The starting design is a 67-residue minibinder that lays one strand along the edge of a target sheet and rests hydrophobic side chains against the neighbouring helices. The target is L antigen family member 3 from Heteroscleromorpha, possibly a single domain of it. All structures and outcomes here are computed, so each verdict reflects a predicted interface and no measured affinity.

Target sequence: MRFATMTEKHSCELRVPFEHEGEAEVAYNTLKVDPEPPRSGVTKSFLLEKNMLIVTFEAEEARKLRVAVGSSFDLISLVVDTIREFGTTPPT

Starting design: QRVKYEVEDPDGSRVYYDGETVRVRIYPADGRKWELKVRLPADEPLFLELRPGKKKRLRLYFRAEKQ

Computed backbone of the complex, before any changes:
Amino acid sequence: MRFATMTEKHSCELRVPFEHEGEAEVAYNTLKVDPEPPRSGVTKSFLLEKNMLIVTFEAEEARKLRVAVGSSFDLISLVVDTIREFGTTPPT
Amino acid sequence: QRVKYEVEDPDGSRVYYDGETVRVRIYPADGRKWELKVRLPADEPLFLELRPGKKKRLRLYFRAEKQ
């Protein structure tokens, strides 16, 4: 009973919608190559659901989520803007 | 216990409570709604600063409130 409560972590989940599944897939593949630093104390993971990118952050201490979530939000925003500007169509 | 938050971004951020979690709707410059879900089981405060647009800044303060 007590042991399960002591292992529960703080979490943030960010859900980012795209117009098309291809766009979400590009974002997923681009972002998943940039893991959290080992000493950050934060676990960041990515999941793709059709046209929705899901990013999950977990940490034992809530304060550690601030930097990870903020920096990831900025990076995701940049990737979203880049996809919108250039799309997913390969150059010919 | 419920998580409460304060929003300092005047640019149309919307927030609502949902039991043990808080869901925040964020409207980045492209107009599509992002959703941020926050869960703080140990009632620790959390401060997040997000930039959903070029001139848009969202500051979120999450803290426990006892009734």
């Amino acid at each position: 009973m007590r042991f399960a409560t002591m292992t529960e972590k703080h979490s943030c989940e960010l859900r980012v919608p795209f117009e098309h599944e291809g766009e979400a897939e590009v974002a997923y593949n681009t972002l998943k190559v940039d893991p959290e630093p080992p000493r950050s104390g934060v676990t960041k993971s990515f999941l793709l659901e059709k046209n929705m990118l899901i990013v999950t952050f977990e940490a034992e201490e809530a304060r550690k989520l601030r930097v990870a979530v903020g920096s990831s939000f900025d990076l995701i925003s940049l990737v979203v803007d880049t996809i919108r500007e250039f799309g997913t169509t390969p150059p010919t | 216990q419920r998580v409460k938050y304060e929003v300092e971004d005047p640019d149309g951020s919307r927030v609502y409570y949902d039991g043990e979690t808080v869901r925040v709707r964020i409207y980045p410059a492209d107009g599509r709604k992002w959703e941020l879900k926050v869960r703080l089981p140990a009632d620790e405060p959390l401060f997040l600063e997000l930039r959903p647009g070029k001139k848009k800044r969202l500051r979120l303060y999450f803290r426990a409130e006892k009734q």

Binder E35, K37 and R39 make backbone hydrogen bonds with target R15, E13 and S11, while binder L36, V38 and L40 lie against target L14, C12 and H10. Binder W34 sits between that target strand and the helix carrying F73, I76, S77 and V80. On the binder's next strand, L46, L48 and L50 follow the helical surface from target A62 to F73. Each mutant is compared with the incumbent, the best design so far.

The mutant L40Y, E44I, L48I scores far below the starting design and has no reliable pose. Binder L40 and E44 had both touched target H10, and binder L48 had covered target V69. A bulky ring, a lost hydrogen bond to the backbone of target A62, or altered branching could each spoil the fit.

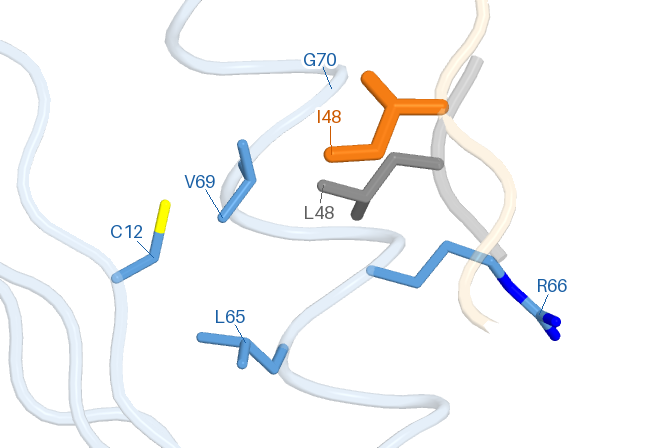
L48I near target C12, L65, R66, V69 and G70, with the old side chain gray, the new one orange and target residues blue. Dashes in these pictures mark polar contacts in a single prediction; the text counts only contacts that most of the models share.

R32L, K33G, L40N is a poorer predicted binder. Binder L32 keeps target P17 and E19 and adds F18, G33 only grazes P17, and N40 gains a hydrogen bond to target H10. Contact with target C12 passes from binder V38 to L36. Glycine's flexibility or the loss of a hydrophobic side chain at 40 may outweigh the gains.

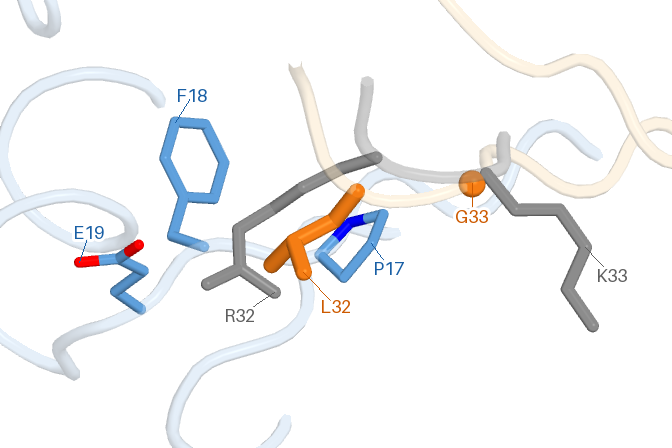
R32L and K33G beside target P17, F18 and E19.

P28R, D30Q, E44Q scores above the starting design. Binder P28 had no steady contact, whereas R28 forms a salt bridge with target D81, despite the like charge of target R84 nearby. Binder Q30 eases away from R84, and Q44, whose amide can donate hydrogen bonds, engages the backbone of target E60 as well as A62. These polar contacts plausibly help, though no substitution is tested alone. All three are carried forward in the new incumbent.

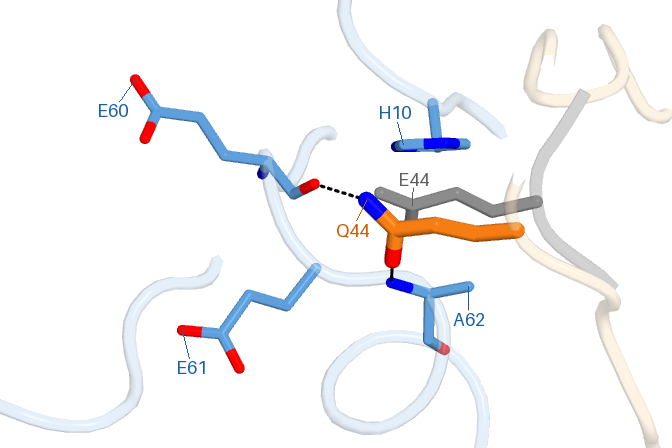
E44Q with target H10, E60, E61 and A62.

Adding K33V, P41L, D43G gives a better predicted binder. In the incumbent, binder P41 touches only target H10; L41 spreads over E8, K9 and H10 and makes a backbone hydrogen bond to H10. Leucine has the backbone NH that proline lacks, which may help extend the pairing. Binder V33 still just brushes target P17 and G43 makes no steady contact, although either could affect loop shape. This mutant becomes the incumbent, with all six substitutions.

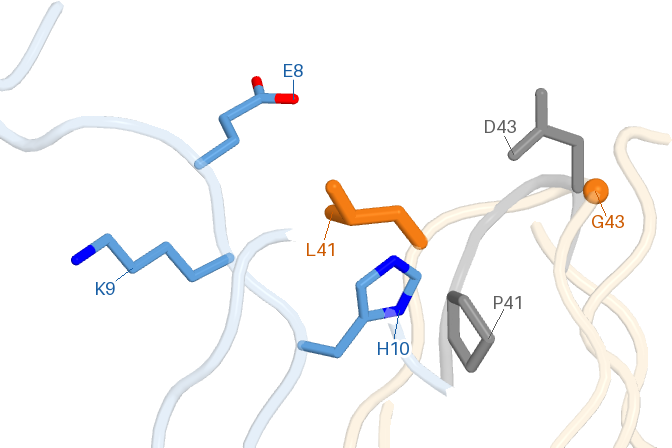
P41L and D43G near target E8, K9 and H10.

K37R, V38I, A42P scores about level with the incumbent, which stays. Binder R37 preserves the backbone bond and salt bridge to target E13 but approaches the positive R15. Binder I38 covers target C12 as valine did, and P42 remains off the interface. The main contacts appear to survive these exchanges.

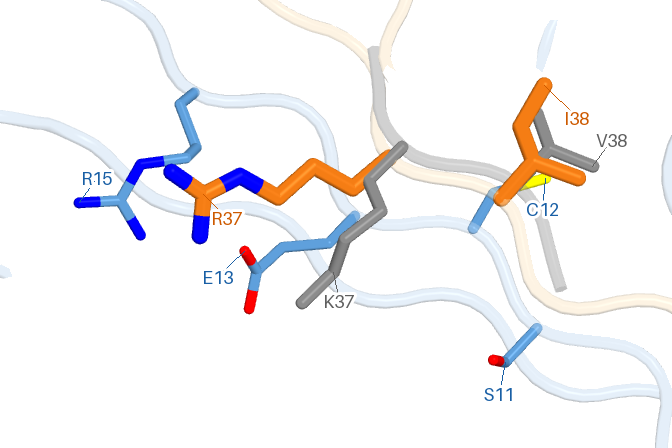
K37R and V38I against target S11, C12, E13 and R15.

With K37R, R51P, K66R, the score falls below the incumbent's. Binder R37 behaves much as before, binder R66 makes no steady contact, and P51 settles onto target F73 and D74, which arginine only skimmed. Meanwhile binder R28 exchanges its salt bridge with target D81 for contacts with F73 and S77. Since K37R was tolerated earlier, a backbone constraint from P51 is a reasonable suspect.

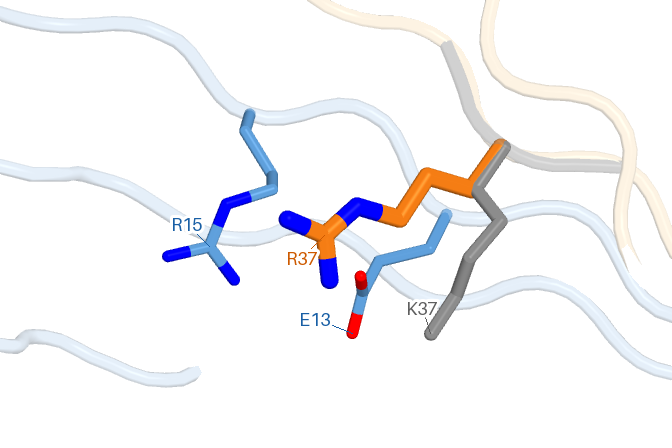
K37R beside target E13 and R15.

K37R, L40N, L46I is a far poorer predicted binder, with no dependable placement. Binder L40 had rested on target H10, and L46 on target A62, L65 and R66. K37R and L40N have each appeared without such a collapse, which points toward the shape of residue 46 or toward accumulated damage.

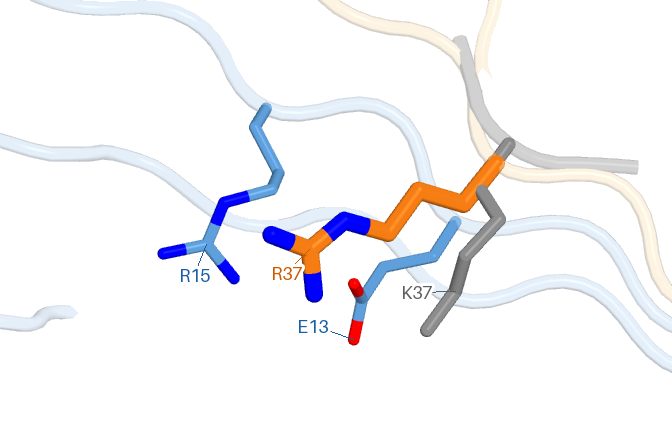
K37R with target E13 and R15.

I26M, L41F, Q44E leaves the score essentially unchanged and is not kept. Binder M26 still meets target F73, and F41 reproduces leucine's contacts along target E8 to H10. Binder E44 gives up target H10 and A62 for a salt bridge with R63. Binder R28 loses its bridge to target D81, so that pair seems dispensable, at least in this combination.

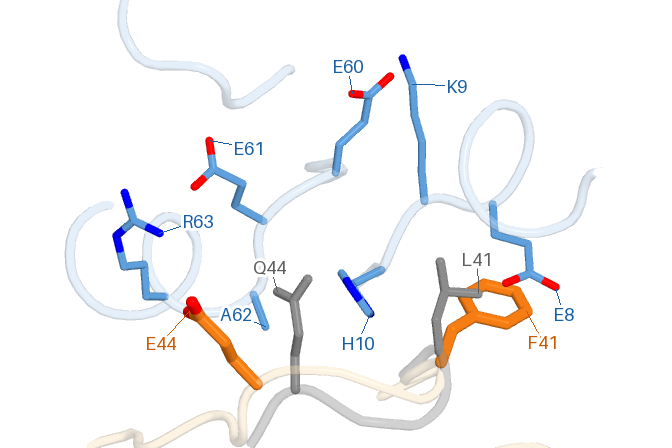
L41F and Q44E among target E8, K9, H10 and E60 to R63.

R32W, E35L, L48R scores far below the incumbent, and its pose is uncertain. Binder R32 had lain along target P17 to E19, E35 had paired with target R15, and L48 had covered target R66 and V69. Arginine at 48 would put positive charge on a hydrophobic patch beside another arginine, a likely cost, though the other substitutions may contribute.

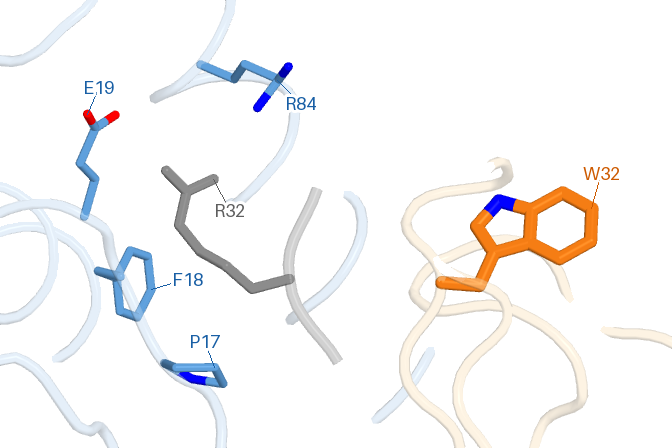
R32W laid onto the earlier design's pose, near target P17, F18, E19 and R84.

For L40I, L46D, F47R, the prediction is a much poorer binder. Binder I40 retains target H10, and R47 replaces packing on target R66 with a backbone hydrogen bond. Binder D46 forms a salt bridge with R66 but abandons A62 and L65, and binder R28 loses target D81. An exposed ion pair is probably poor compensation for leucine's hydrophobic cover.

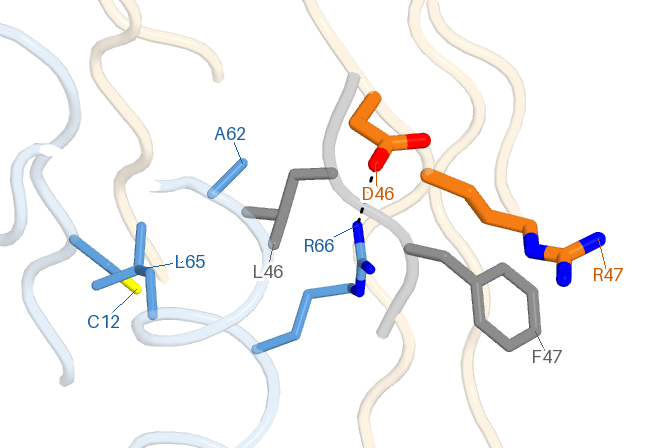
L46D and F47R near target C12, A62, L65 and R66.

The mutant R32Q, F47P, R51P lands far below the incumbent. Binder Q32 leaves target P17 to E19 for R84, P47 scarcely reaches target R66, and P51 has no steady partner. Binder Q44 also loses its bond to target A62. Prolines in and just after the strand that carries binder L48 and L50 may together distort it.

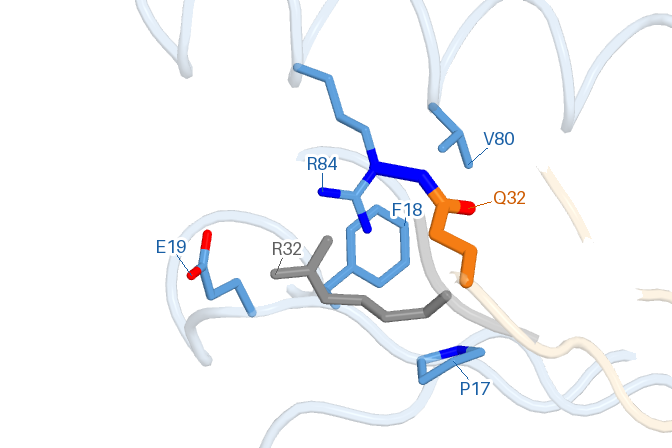
R32Q with target P17, F18, E19, V80 and R84.

R32S, Q44E, F47P is a comparable predicted binder, and the incumbent stands. Binder S32 loses steady contact, E44 only brushes target E61 and A62, and P47 keeps contact with target R66. Neither binder R32 nor F47 looks essential, which shifts suspicion for the preceding result toward R32Q, R51P or the combination.

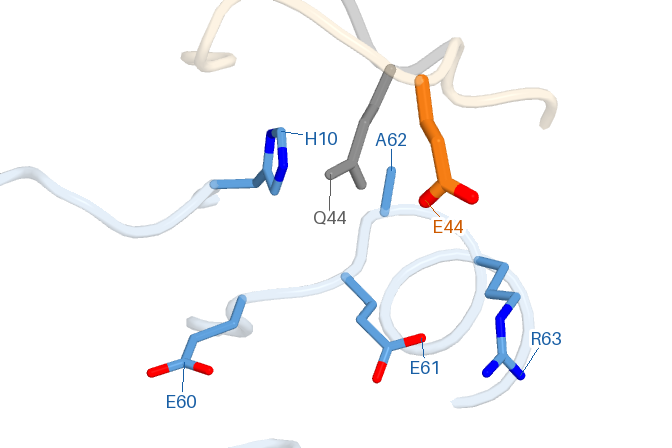
Q44E near target H10 and E60 to R63.

L36E, R39L, L46A scores far below the incumbent and yields no trustworthy pose. Binder L36 had packed against target L14, and R39 had paired with target S11. Glutamate at 36 would bring charge into a hydrophobic seam, while alanine at 46 is probably too short to cover target A62, L65 and R66.

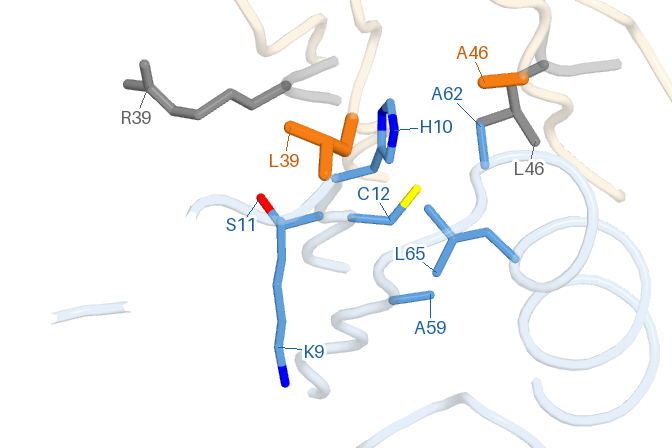
R39L and L46A laid onto the earlier design's pose, near target K9 to C12, A59, A62 and L65.

E35M, R39Y, L40G is a far poorer predicted binder that cannot be placed with confidence. Binder E35 and R39 had bonded to target R15 and S11 through the backbone, which methionine and tyrosine could in principle still do. Glycine at 40 removes the side chain facing target H10 and may loosen the end of the strand.

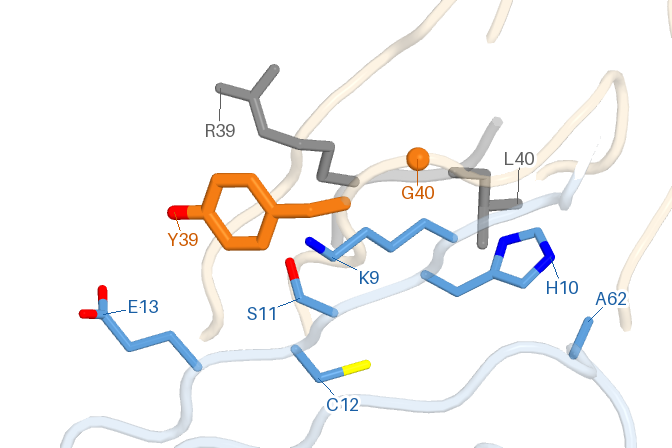
R39Y and L40G beside target K9 to E13 and A62.

L36I, L41E, P45L scores below the incumbent. Binder I36 only grazes target L14, where leucine packed properly. Binder E41 keeps the backbone bond to target H10 but loses E8, possibly through charge repulsion. Binder L45 stays peripheral, and Q44 loses its bond to target A62. Looser packing along the paired strand could account for the decline.

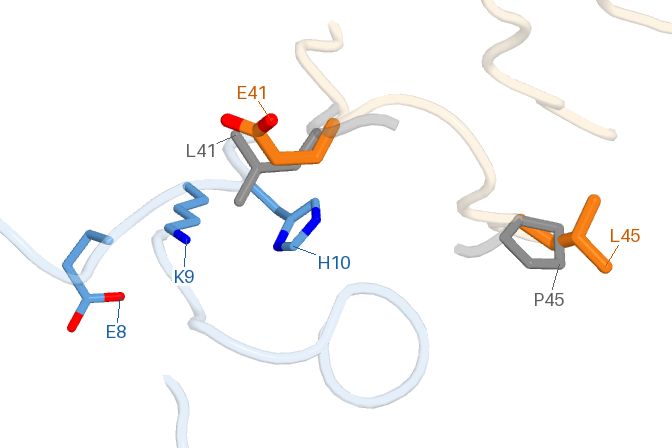
L41E and P45L near target E8, K9 and H10.

R32Q, E35D, F47P makes a poorer predicted binder. Binder Q32 again turns to target R84, D35 keeps the backbone bond to target R15, and P47 stays on target R66. Several small contacts appear along the target strand, but binder I26 loses target F73 and Q44 its bond to A62. With F47P tolerated earlier, glutamine at 32 or aspartate's low strand propensity may be responsible.

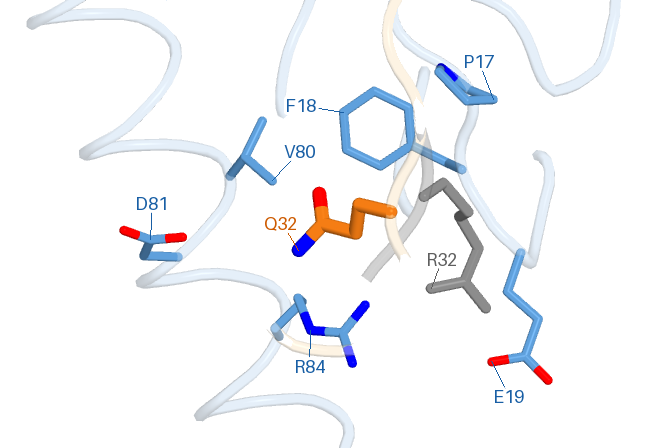
R32Q among target P17, F18, E19, V80, D81 and R84.

R28H, E35M, V38E scores far below the incumbent, without a credible pose. Binder R28 had paired with target D81, E35 with the backbone of target R15, and V38 had covered target C12. Burying glutamate at 38 is a plausible cause, since isoleucine was tolerated there, but E35M also appeared in an earlier collapse.

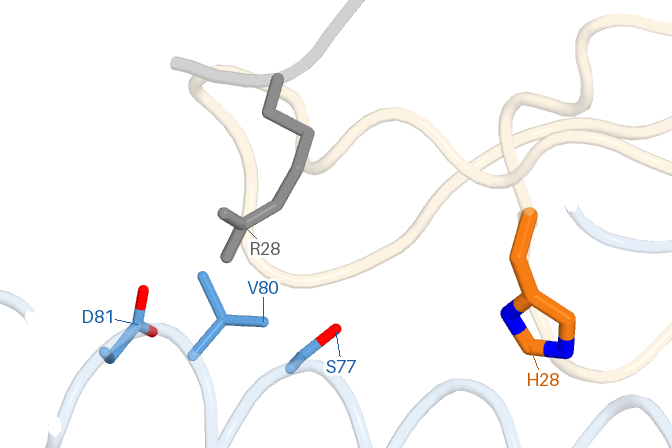
R28H laid onto the earlier design's pose, near target S77, V80 and D81.

The best design overall carries P28R, D30Q, K33V, P41L, D43G and E44Q. It is a far better predicted binder than the start, and its modelled interface is confident.

Final design: QRVKYEVEDPDGSRVYYDGETVRVRIYRAQGRVWELKVRLLAGQPLFLELRPGKKKRLRLYFRAEKQ

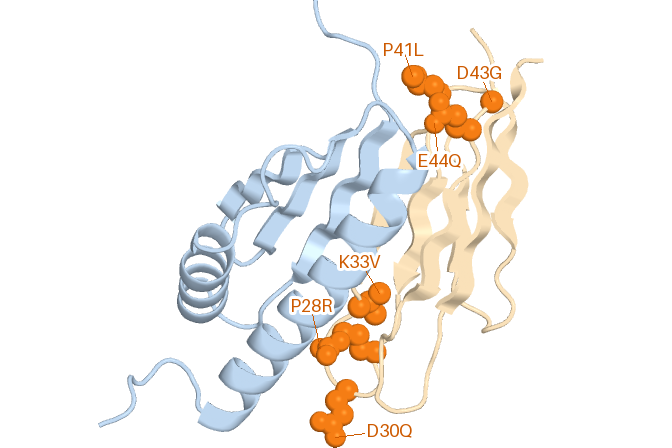
The whole final complex, with the target pale blue, the binder pale orange and side chains that differ from the start as orange spheres.

For this target, the predictions favor a binder strand paired with target S11, E13 and R15, with a positive side chain at binder 37 for E13. They favor leucine at binder 36, 40, 46 and 48, and valine or isoleucine at 38, covering the target strand and the helical patch from A62 to V69. Binder W34, L50 and P52 gather around target F73 alongside I26, though those three were never varied. At the rim, the favored design has arginine at 28 near target D81, glutamine at 44 by the backbone of target A62, and leucine at 41 along target E8 to H10, where phenylalanine also fits. Binder 32, 44 and 47 allow some variation. Because substitutions always came in groups, the warnings are inferences: avoid charge at binder 36, 38, 46 and 48, shrinking or reshaping the interface leucines, glutamine at 32 and proline at 51.